The target is a bacterial NYN domain-containing protein, with this sequence: MTRIAFFIDGFNLYHSLDDNKSYHKYKWLNLARLSNNLIKKSDTITKIYYFTALAHWDQKKVAKHKLLIRALELQGVEIVYGKFKMRDKTCFKCGHTYRSHEEKQTDVNIAITLFSSAINDVYDKAIILSGDSDLIPAIKAVKNTFPAKNIGVAIPIGRTAQELINVTDFHIRIKEKHLRTSLFPQEIDIDGKKLLCPATWK

The starting nanobody, numbered sequentially rather than by an antibody scheme, was: QVQLQESGGGLVQAGGSLRLSCAASGSGGSIDFAGWYRQAPGKQREFVAISFRGATFYAGSVKGRFTISRDNAKNTVYLQMNSLEPEDTAVYYCNVIVSSEFYWGQGTQVTVSA

In silico complex, binder last:
């Protein structure tokens, strides 16, 4: 029995689905079911981490995101929150300054959790679901420190990520069939209450 | 090309302290990952301490006695080793990532006498 932990880059996955309108229906995704569909029957999942941040300035987006997070928590997925930070931008044509939001710390949180989980012997094999090459130093460091651990990457649909593939022990390309077979139901019952798929994700 | 200079090893009596240094020089930028590893005679190399993007990690055998730190202005990594025991006797290696490349030090001997 190989013990497997998943490290899911929430925004990287979301953007892979958002980039193609035909994939928007896959946003209501049961990441626990997806994770089980990506491993051998004889393997055991010990932990699923979902790394994300809440866009508090956008109430409609946050509301949909919280529905997904609640559904994921019911499946035993651990949510690891990062933060957005504000920065000023300047319009070069008019010189006007305005503020924008950047997501920060997801790659740092993935790296920290990957290390701490390895130290605590949570996994024999880690699967990082992301196409972000900024994770390469973290992958190299874990492989160097814990050579008995296997580190793989699950590449979101529509991403190439050759640089990540080159530094990992194995890779999985997520296909539409994996997404289609891993959706939450449109309604989820919670003690007599309903958790509903957002209308824009149907 | 990055070059590492390790220093601070030597002979010390049990209960004593040593501070290891690992200075990175050359064209390559700042240290992203820093680690200390050790290898005792007849044993495999083992992790001692890691500093990575604001987090530190320690092997259970050294936690509370050893402290990894950095001086980013000097591009230098330190390992403060307190309450040394004979079981800490090993060759200690510095390991860093600079510009996505690993570099290893040559190793420095630490010997702890009873």
């Amino acid at each position: 029995m190989t013990r497997i932990a998943f490290f899911i880059d929430g925004f990287n996955l979301y953007h892979s689905l958002d980039d193609n309108k035909s994939y928007h229906k896959y946003k209501w995704l049961n990441l626990a079911r997806l994770s089980n569909n990506l491993i051998k029957k004889s393997d055991t999942i010990t932990k699923i981490y979902y790394f994300t941040a809440l866009a508090h300035w956008d109430q409609k987006k946050v509301a949909k995101h919280k529905l997904l997070i609640r559904a994921l928590e019911l499946q035993g997925v651990e949510i690891v929150y990062g933060k957005f930070k504000m920065r000023d931008k300047t319009c070069f044509k008019c010189g006007h300054t305005y503020r924008s939001h950047e997501e920060k710390q997801t790659d740092v949180n993935i790296a920290i959790t990957l290390f701490s989980s390895a130290i605590n012997d949570v996994y024999d094999k880690a699967i990082i679901l992301s196409g972000d090459s900024d994770l390469i130093p973290a992958i190299k460091a874990v492989k160097n420190t814990f050579p008995a651990k296997n580190i793989g990457v699950a590449i979101p649909i529509g991403r190439t990520a050759q640089e990540l593939i080159n530094v990992t022990d194995f890779h999985i390309r997520i296909k539409e069939k994996h997404l289609r077979t891993s959706l939450f139901p449109q309604e989820i019952d919670i003690d007599g209450k309903k958790l509903l798929c957002p209308a824009t994700w149907k | 090309q990055v070059q590492l200079q390790e220093s601070g090893g030597g002979l010390v009596q049990a209960g004593g302290s040593l501070r290891l240094s690992c200075a990175a020089s050359g064209s390559g930028g700042s240290i992203d990952f820093a680690g200390w590893y050790r290898q005792a005679p007849g044993k495999q190399r083992e992790f001692v301490a890691i500093s990575f993007r604001g987090a530190t990690f320690y092997a259970g055998s050294v936690k509370g006695r050893f402290t990894i730190s950095r001086d980013n202005a000097k591009n230098t990594v330190y390992l403060q080793m307190n309450s040394l025991e004979p079981e800490d006797t090993a060759v200690y290696y510095c390991n860093v990532i600079v510009s996505s490349e690993f570099y290893w030090g040559q190793g420095t001997q630490v010997t702890v006498s009873a």

All structures and binding effects described here are model predictions, and none was measured experimentally.

The first trial made Gly28→Leu + Ser100→Thr in the nanobody. Gly28, in CDR1, had no stable contact, while Ser100, in CDR3, made a backbone hydrogen bond with the target's Lys140. By the model the variant was less likely to bind, so the starting design remained the current lead. Leu28 found no partner, and Thr100 kept the bond and added contact with the target's Ile136. These contacts did not explain the decline.

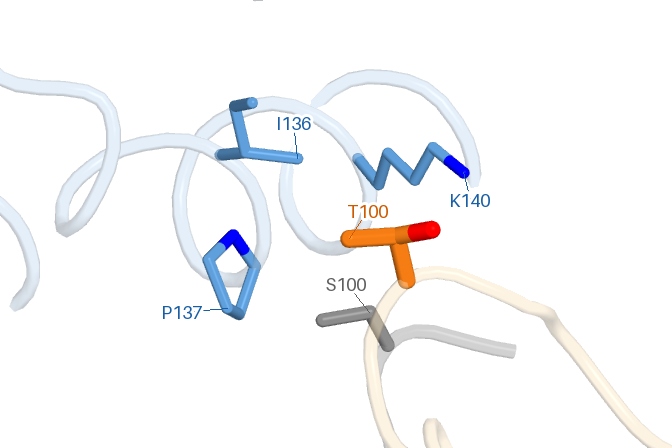
Ser100→Thr near Ile136, Pro137 and Lys140, with the old side chain gray, the new one orange and target residues blue. The close-ups each come from a single predicted structure, whose polar contacts are dashed; the text goes by what most predictions agree on, which may be fewer bonds.

Next came Ile31→Gly + Arg53→Tyr + Phe102→Asp. Ile31, in CDR1, had no lasting contact. Arg53, in CDR2, formed a salt bridge with the target's Asp107 and touched its Val108, and Phe102, in CDR3, lay against the target's Lys140, Ala141 and Asn144. The combination was superior by the score and became the current lead. Tyr53 traded the salt bridge for packing on Val108 and Ala111, Asp102 hydrogen-bonded to Asn144, and Gly31 made no stable contact. A ring may suit that nonpolar patch, and a carboxylate the asparagine's amide, but no single change could be credited.

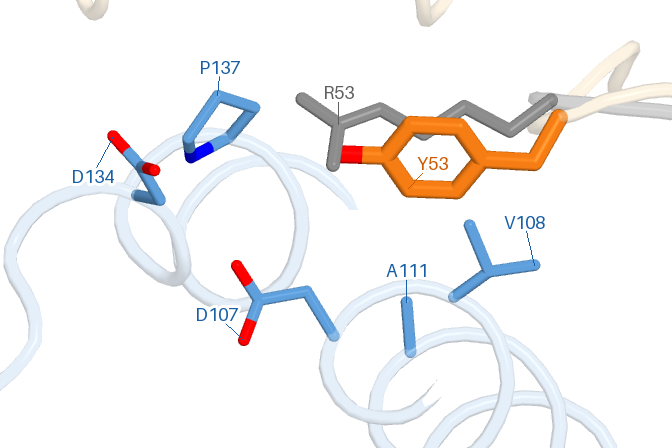
Arg53→Tyr near the target's Asp107, Val108 and Ala111.

In Phe52→Trp + Asp102→Pro, the CDR2 ring being replaced had covered the target's Ala111, Phe115, Ala138 and Ala141, and Asp102 had bonded to its Asn144. This pair proved inferior by the score. Trp52 also reached the target's Ile112, which the nanobody's Ala55 no longer touched, while Pro102 lost the hydrogen bond and only grazed the target's Lys140. Crowding by the indole, the missing bond or both could have been responsible.

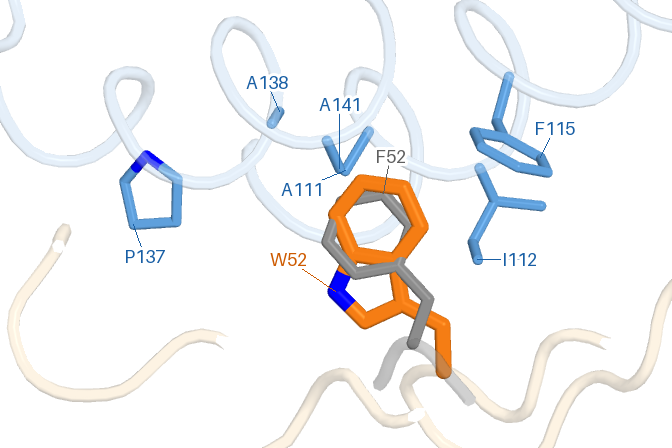
Phe52→Trp among the target's Ala111, Ile112, Phe115 and Ala138.

The fourth trial tested Phe57→Ile + Ile97→Arg + Asp102→Arg. Phe57, in CDR2, rested on the target's helical residues Ile112, Phe115, Ser116 and Ile119. Ile97, in CDR3, lay on the target's Pro137, Lys140 and Ala141, and Asp102 bonded to its Asn144. The model judged the result far less likely to bind and could not place it reliably. There were no contacts to interpret, though removing a ring and adding positive charges near Lys140 were plausible liabilities.

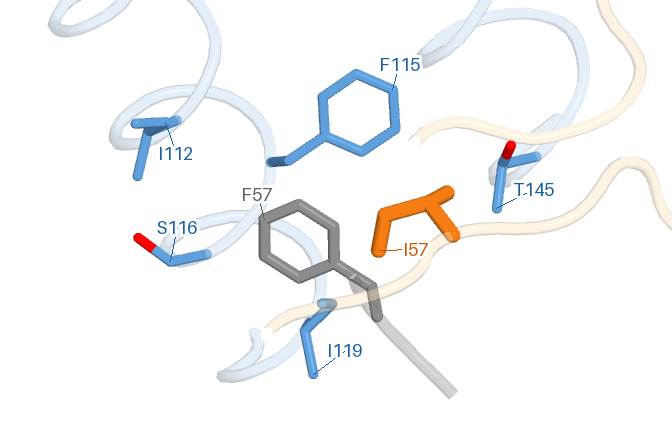
Phe57→Ile near the target's Ile112, Phe115, Ser116 and Ile119.

Phe33→Tyr + Phe52→Trp enlarged two aromatic residues. Phe33, in CDR1, touched the target's Phe115 and Ala141, both also part of the patch beneath Phe52. By the score, the variant was inferior. Tyr33 lost Phe115, and Trp52 again reached the target's Ile112 as the nanobody's Ala55 lost it. An added hydroxyl and extra bulk may have fitted poorly in this shared nonpolar space.

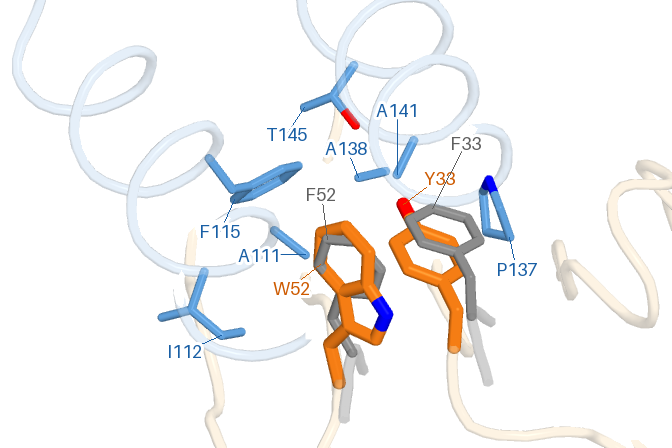
Phe33→Tyr + Phe52→Trp near the target's Ile112, Phe115 and Ala141.

Ile97→Gln was tried alone, replacing the side chain that sat on the target's Pro137, Lys140 and Ala141. It left the nanobody much less likely to bind, by the model. Gln97 hydrogen-bonded to the Pro137 backbone but lost Ala141, and the nanobody's Ser100 and Phe47 lost contact with the target's Ile136 and Phe146, respectively. The new bond apparently could not make up for isoleucine's nonpolar fit.

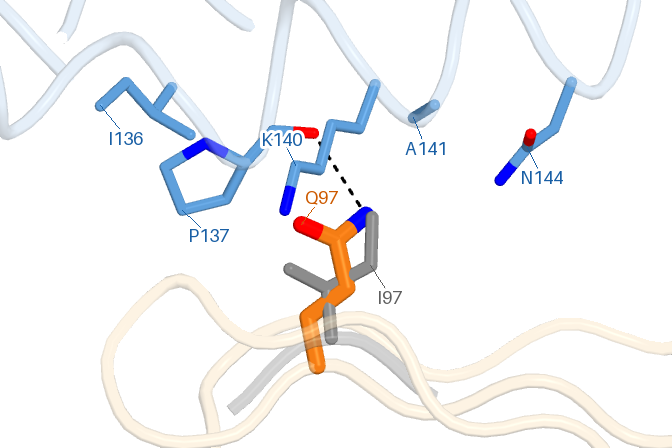
Ile97→Gln beside the target's Pro137, Lys140 and Ala141.

The following trial, Phe52→His + Ile97→Thr, altered the residue over the target's Ala111, Phe115, Ala138 and Ala141 together with the one over its Pro137, Lys140 and Ala141. The design was far inferior by the score, and no dependable binding arrangement emerged. Both replacements were more polar, which probably suited these largely hydrophobic patches badly.

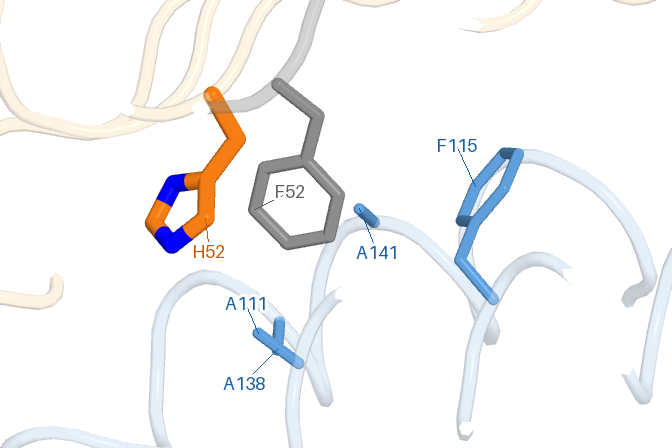
Phe52→His near the target's Ala111, Phe115, Ala138 and Ala141.

Ser100→Lys + Glu101→Leu + Asp102→Glu rewrote a stretch of CDR3. Ser100 touched the target's Ile136 and made the backbone bond with its Lys140, Glu101 only brushed Lys140, and Asp102 bonded to the target's Asn144. The modelled likelihood of binding was essentially unchanged, and the current lead stayed. Lys100 added a hydrogen bond to the target's Ser133, contact with its Pro137 and a salt bridge with its Glu163, while Leu101 and Glu102 behaved like their predecessors. The new polar bonds may have only repaid the cost of shedding water.

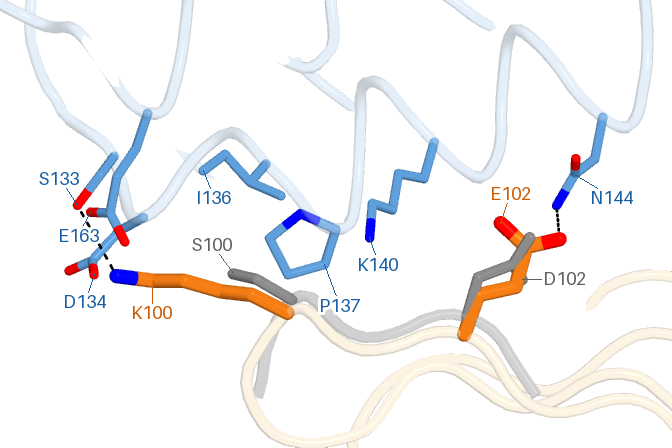
Ser100→Lys + Asp102→Glu near the target's Ser133, Lys140, Asn144 and Glu163.

With Phe33→Tyr + Asn95→Asp, the starting contacts were Phe33 on the target's Phe115 and Ala141, and a hydrogen bond from Asn95, in CDR3, to the target's Asn144. The model rated this variant less likely to bind. Asp95 kept the bond, but Tyr33 once more lost Phe115. That recurring loss cast suspicion on the tyrosine, although the new charge at 95 might also have been costly.

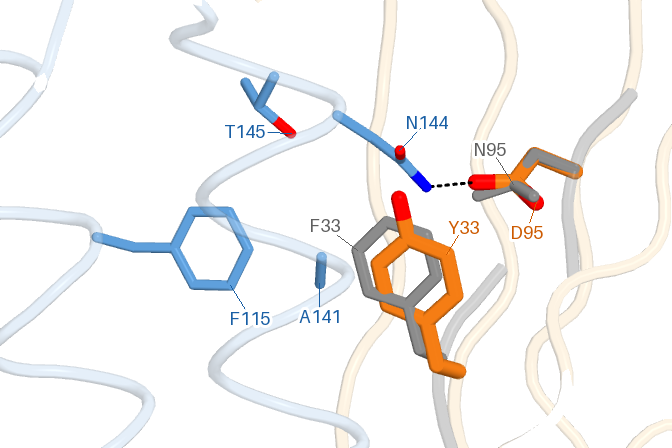
Phe33→Tyr + Asn95→Asp near the target's Phe115, Ala141 and Asn144.

The tenth trial combined Phe52→Trp + Ile97→Val + Asp102→Glu. The original residues contacted, respectively, the target's Ala111, Phe115, Ala138 and Ala141; its Pro137, Lys140 and Ala141; and its Asn144. The score marked the combination as greatly inferior. Trp52 spread onto the target's Ile112 and Pro137, and Glu102 kept its bond and touched Lys140, but Val97 retained only Pro137. Since Glu102 had appeared in a neutral trial, the shortened 97 and bulky 52 were the likelier causes.

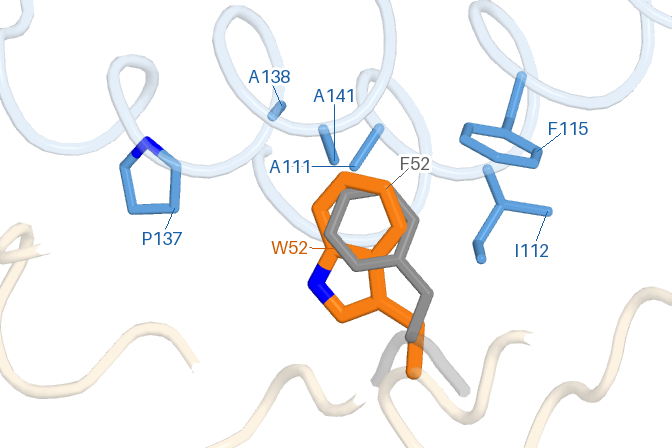
Phe52→Trp near the target's Ala111, Phe115, Pro137 and Ala141.

Glu101→Phe changed a CDR3 residue that had only skimmed the target's Lys140. By the score it was about level with the current lead and was not kept. Phe101 was just as peripheral, although the nanobody's Phe52 gained contact with the target's Ile112. Position 101 probably lay too far out for its chemistry to matter much.

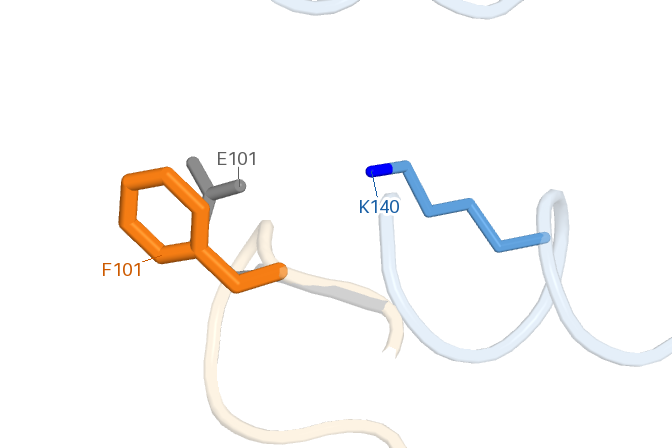
Glu101→Phe beside the target's Lys140.

Then came Tyr53→Arg + Ser100→Arg + Asp102→Arg. Tyr53 lay on the target's Val108 and Ala111, Ser100 engaged its Ile136 and Lys140, and Asp102 bonded to its Asn144. Binding became far less likely, by the model. Arg53 restored the salt bridge to the target's Asp107, Arg100 formed others with its Asp134 and Glu163, and Arg102 still bonded to Asn144. However, position 53 lost Ala111, and the nanobody's Phe52 lost the target's Phe115. Exposed salt bridges may have been poor compensation for that packing, especially with a positive charge added near Lys140.

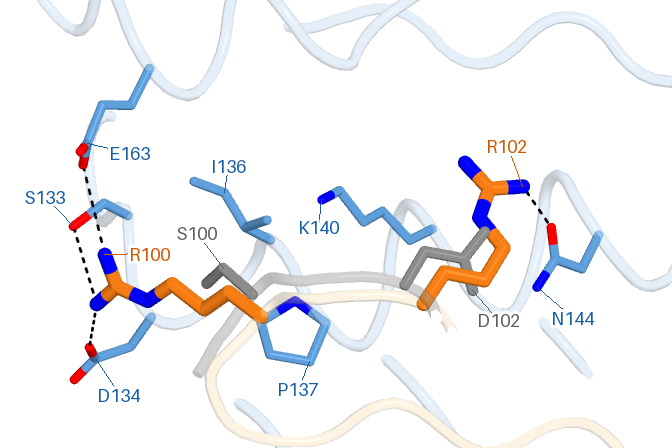
Ser100→Arg + Asp102→Arg near the target's Asp134, Lys140, Asn144 and Glu163.

Ser100→Phe + Glu101→Asp revisited the serine that engaged the target's Ile136 and Lys140, and its neighbour at the fringe of Lys140. This design was more likely to bind, by the model, and took over as the current lead. Phe100 kept the backbone bond and lay across the target's Ser133, Ile136 and Glu163, while Asp101 stayed marginal. The nanobody's Phe33 also gained the target's Pro137 and Ala138, though Phe47 lost the target's Phe146. The surface covered by the new ring was the likelier benefit, but it was not tested separately.

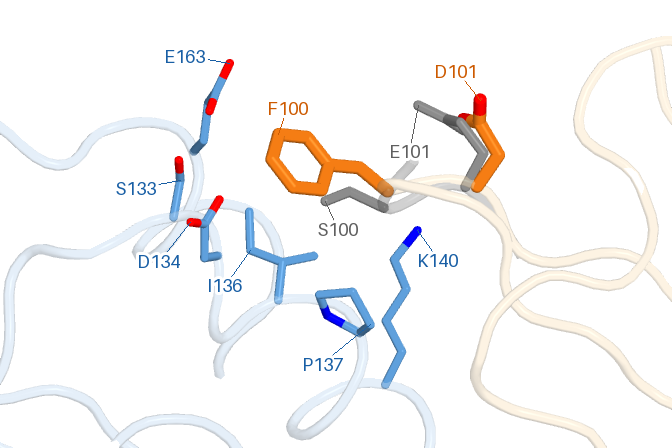
Ser100→Phe + Glu101→Asp near the target's Ser133, Ile136, Lys140 and Glu163.

Phe57→Asn replaced the ring that now rested on the target's Phe115, Ser116 and Ile119. The variant was far inferior by the score. Asn57 still touched Phe115 and Ile119 but lost Ser116, and the nanobody's Tyr53 lost the target's Ala111. A small amide presumably covered this hydrophobic stretch of helix poorly.

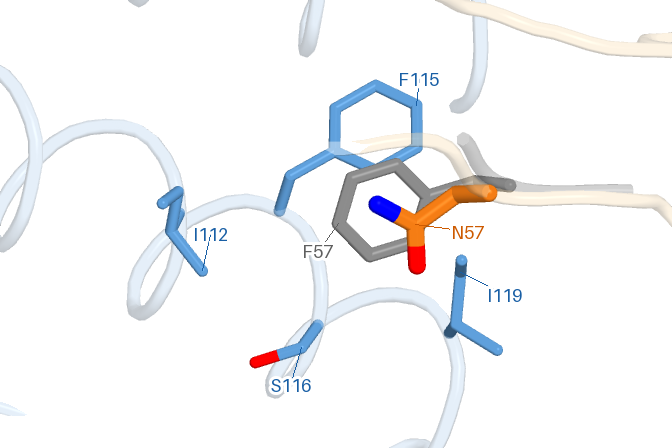
Phe57→Asn near the target's Phe115, Ser116 and Ile119.

Phe57→Asp substituted the same ring over the target's Phe115, Ser116 and Ile119. According to the model, binding was much less likely. Asp57 likewise reached only Phe115 and Ile119, placing a charge against nonpolar side chains. As the neutral amide had also fared badly, the missing ring was probably the common problem.

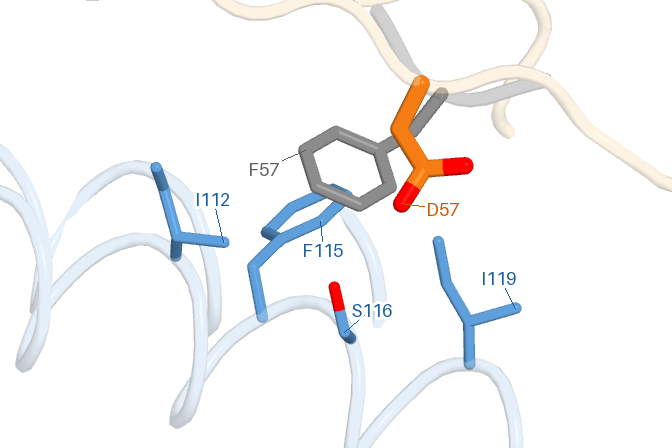
Phe57→Asp near the target's Phe115, Ser116 and Ile119.

In Ile97→Met + Asp101→Tyr, the isoleucine had contacted the target's Pro137, Lys140 and Ala141, whereas the aspartate had hardly reached Lys140. The pair came out markedly inferior by the score. Met97 kept the same partners and Tyr101 remained peripheral. The nanobody's Asp102 gained a salt bridge to Lys140, while Phe33 lost the target's Ala138. The contacts hardly accounted for so large a drop. Given the earlier tolerance at 101, flexible methionine may have lacked the fit of branched isoleucine.

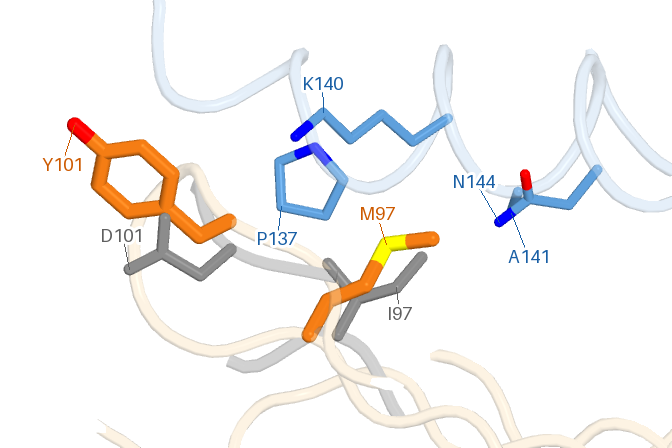
Ile97→Met + Asp101→Tyr near the target's Pro137, Lys140 and Ala141.

Phe52→Ile changed a ring that by then touched the target's Ala111, Ile112 and Phe115. The variant was superior by the score and became the current lead. Ile52 held Ala111 and Phe115 but gave up Ile112, and the nanobody's Phe33 now reached Ala111 too. A compact hydrophobe seemingly made room for its neighbour, consistent with the poorer showing of designs carrying bulky tryptophan or polar histidine here.

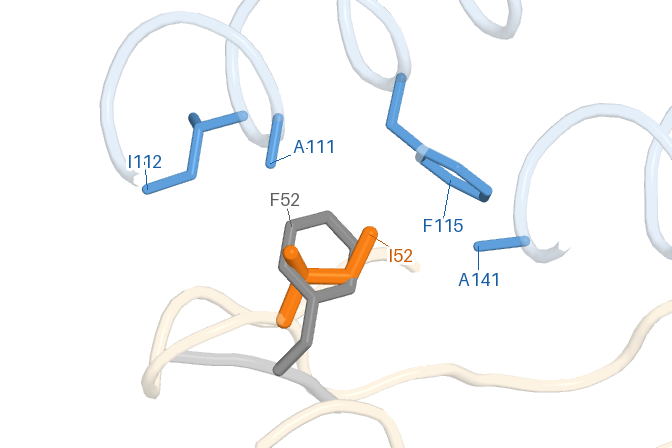
Phe52→Ile among the target's Ala111, Ile112 and Phe115.

Another trial made Ile50→Arg + Phe57→Tyr + Tyr58→Gln in CDR2. Ile50 pressed on the target's Phe115, Phe57 covered its Phe115, Ser116 and Ile119, and Tyr58 just brushed Ile119. The model found this nanobody far less likely to bind and gave it no trustworthy position on the target. Arginine's charge and length beside Phe115 were a plausible cause, though the changes could not be separated.

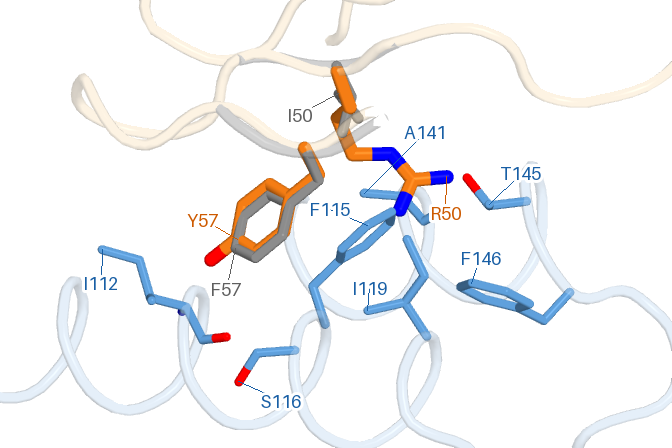
Ile50→Arg + Phe57→Tyr near the target's Phe115 and Ile119, with the variant overlaid on the earlier design's pose.

The best design overall carried Ile31→Gly + Phe52→Ile + Arg53→Tyr + Ser100→Phe + Glu101→Asp + Phe102→Asp. It was far superior to the start by the score, with a confidently predicted interface. Its sequence was: QVQLQESGGGLVQAGGSLRLSCAASGSGGSGDFAGWYRQAPGKQREFVAISIYGATFYAGSVKGRFTISRDNAKNTVYLQMNSLEPEDTAVYYCNVIVSFDDYWGQGTQVTVSA

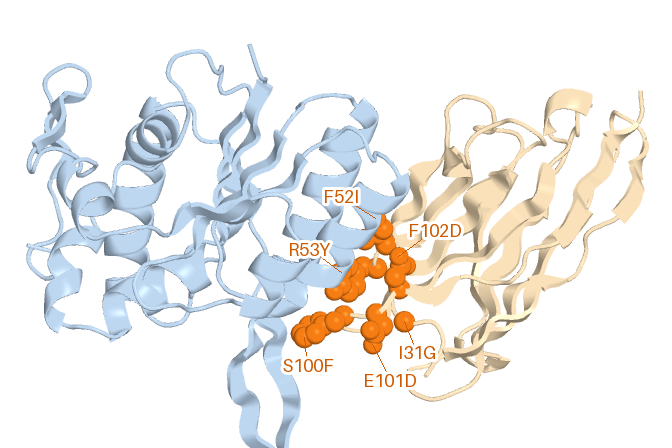
The final complex, with the target pale blue, the nanobody pale orange and side chains that differ from the start as orange spheres.

The predictions favored a close nonpolar fit to the target's helices around Ala111, Phe115, Ile119, Pro137 and Ala141. On the nanobody, the clearest preferences, each tested by single changes, were phenylalanine at 57, branched isoleucine at 97 and isoleucine rather than phenylalanine at 52. Phe33, Ile50 and the framework's Phe47 completed this core. At its edges, the favored designs placed Tyr53 over the target's Val108 and Ala111, and Phe100 over its Ile136 with the backbone bond to Lys140 preserved. The nanobody's Asn95 and Asp102 hydrogen-bonded to the target's Asn144, with the framework's Trp104 alongside and Tyr37 bonded to the target's Thr145. Position 101 seemed permissive.

The model disfavored small polar residues at 57 and every replacement tried at 97. On the weaker evidence of combined changes, it also disfavored tryptophan or histidine at 52, tyrosine at 33 and added arginines. Extra salt bridges or hydrogen bonds were not enough to improve predicted binding when the hydrophobic packing suffered.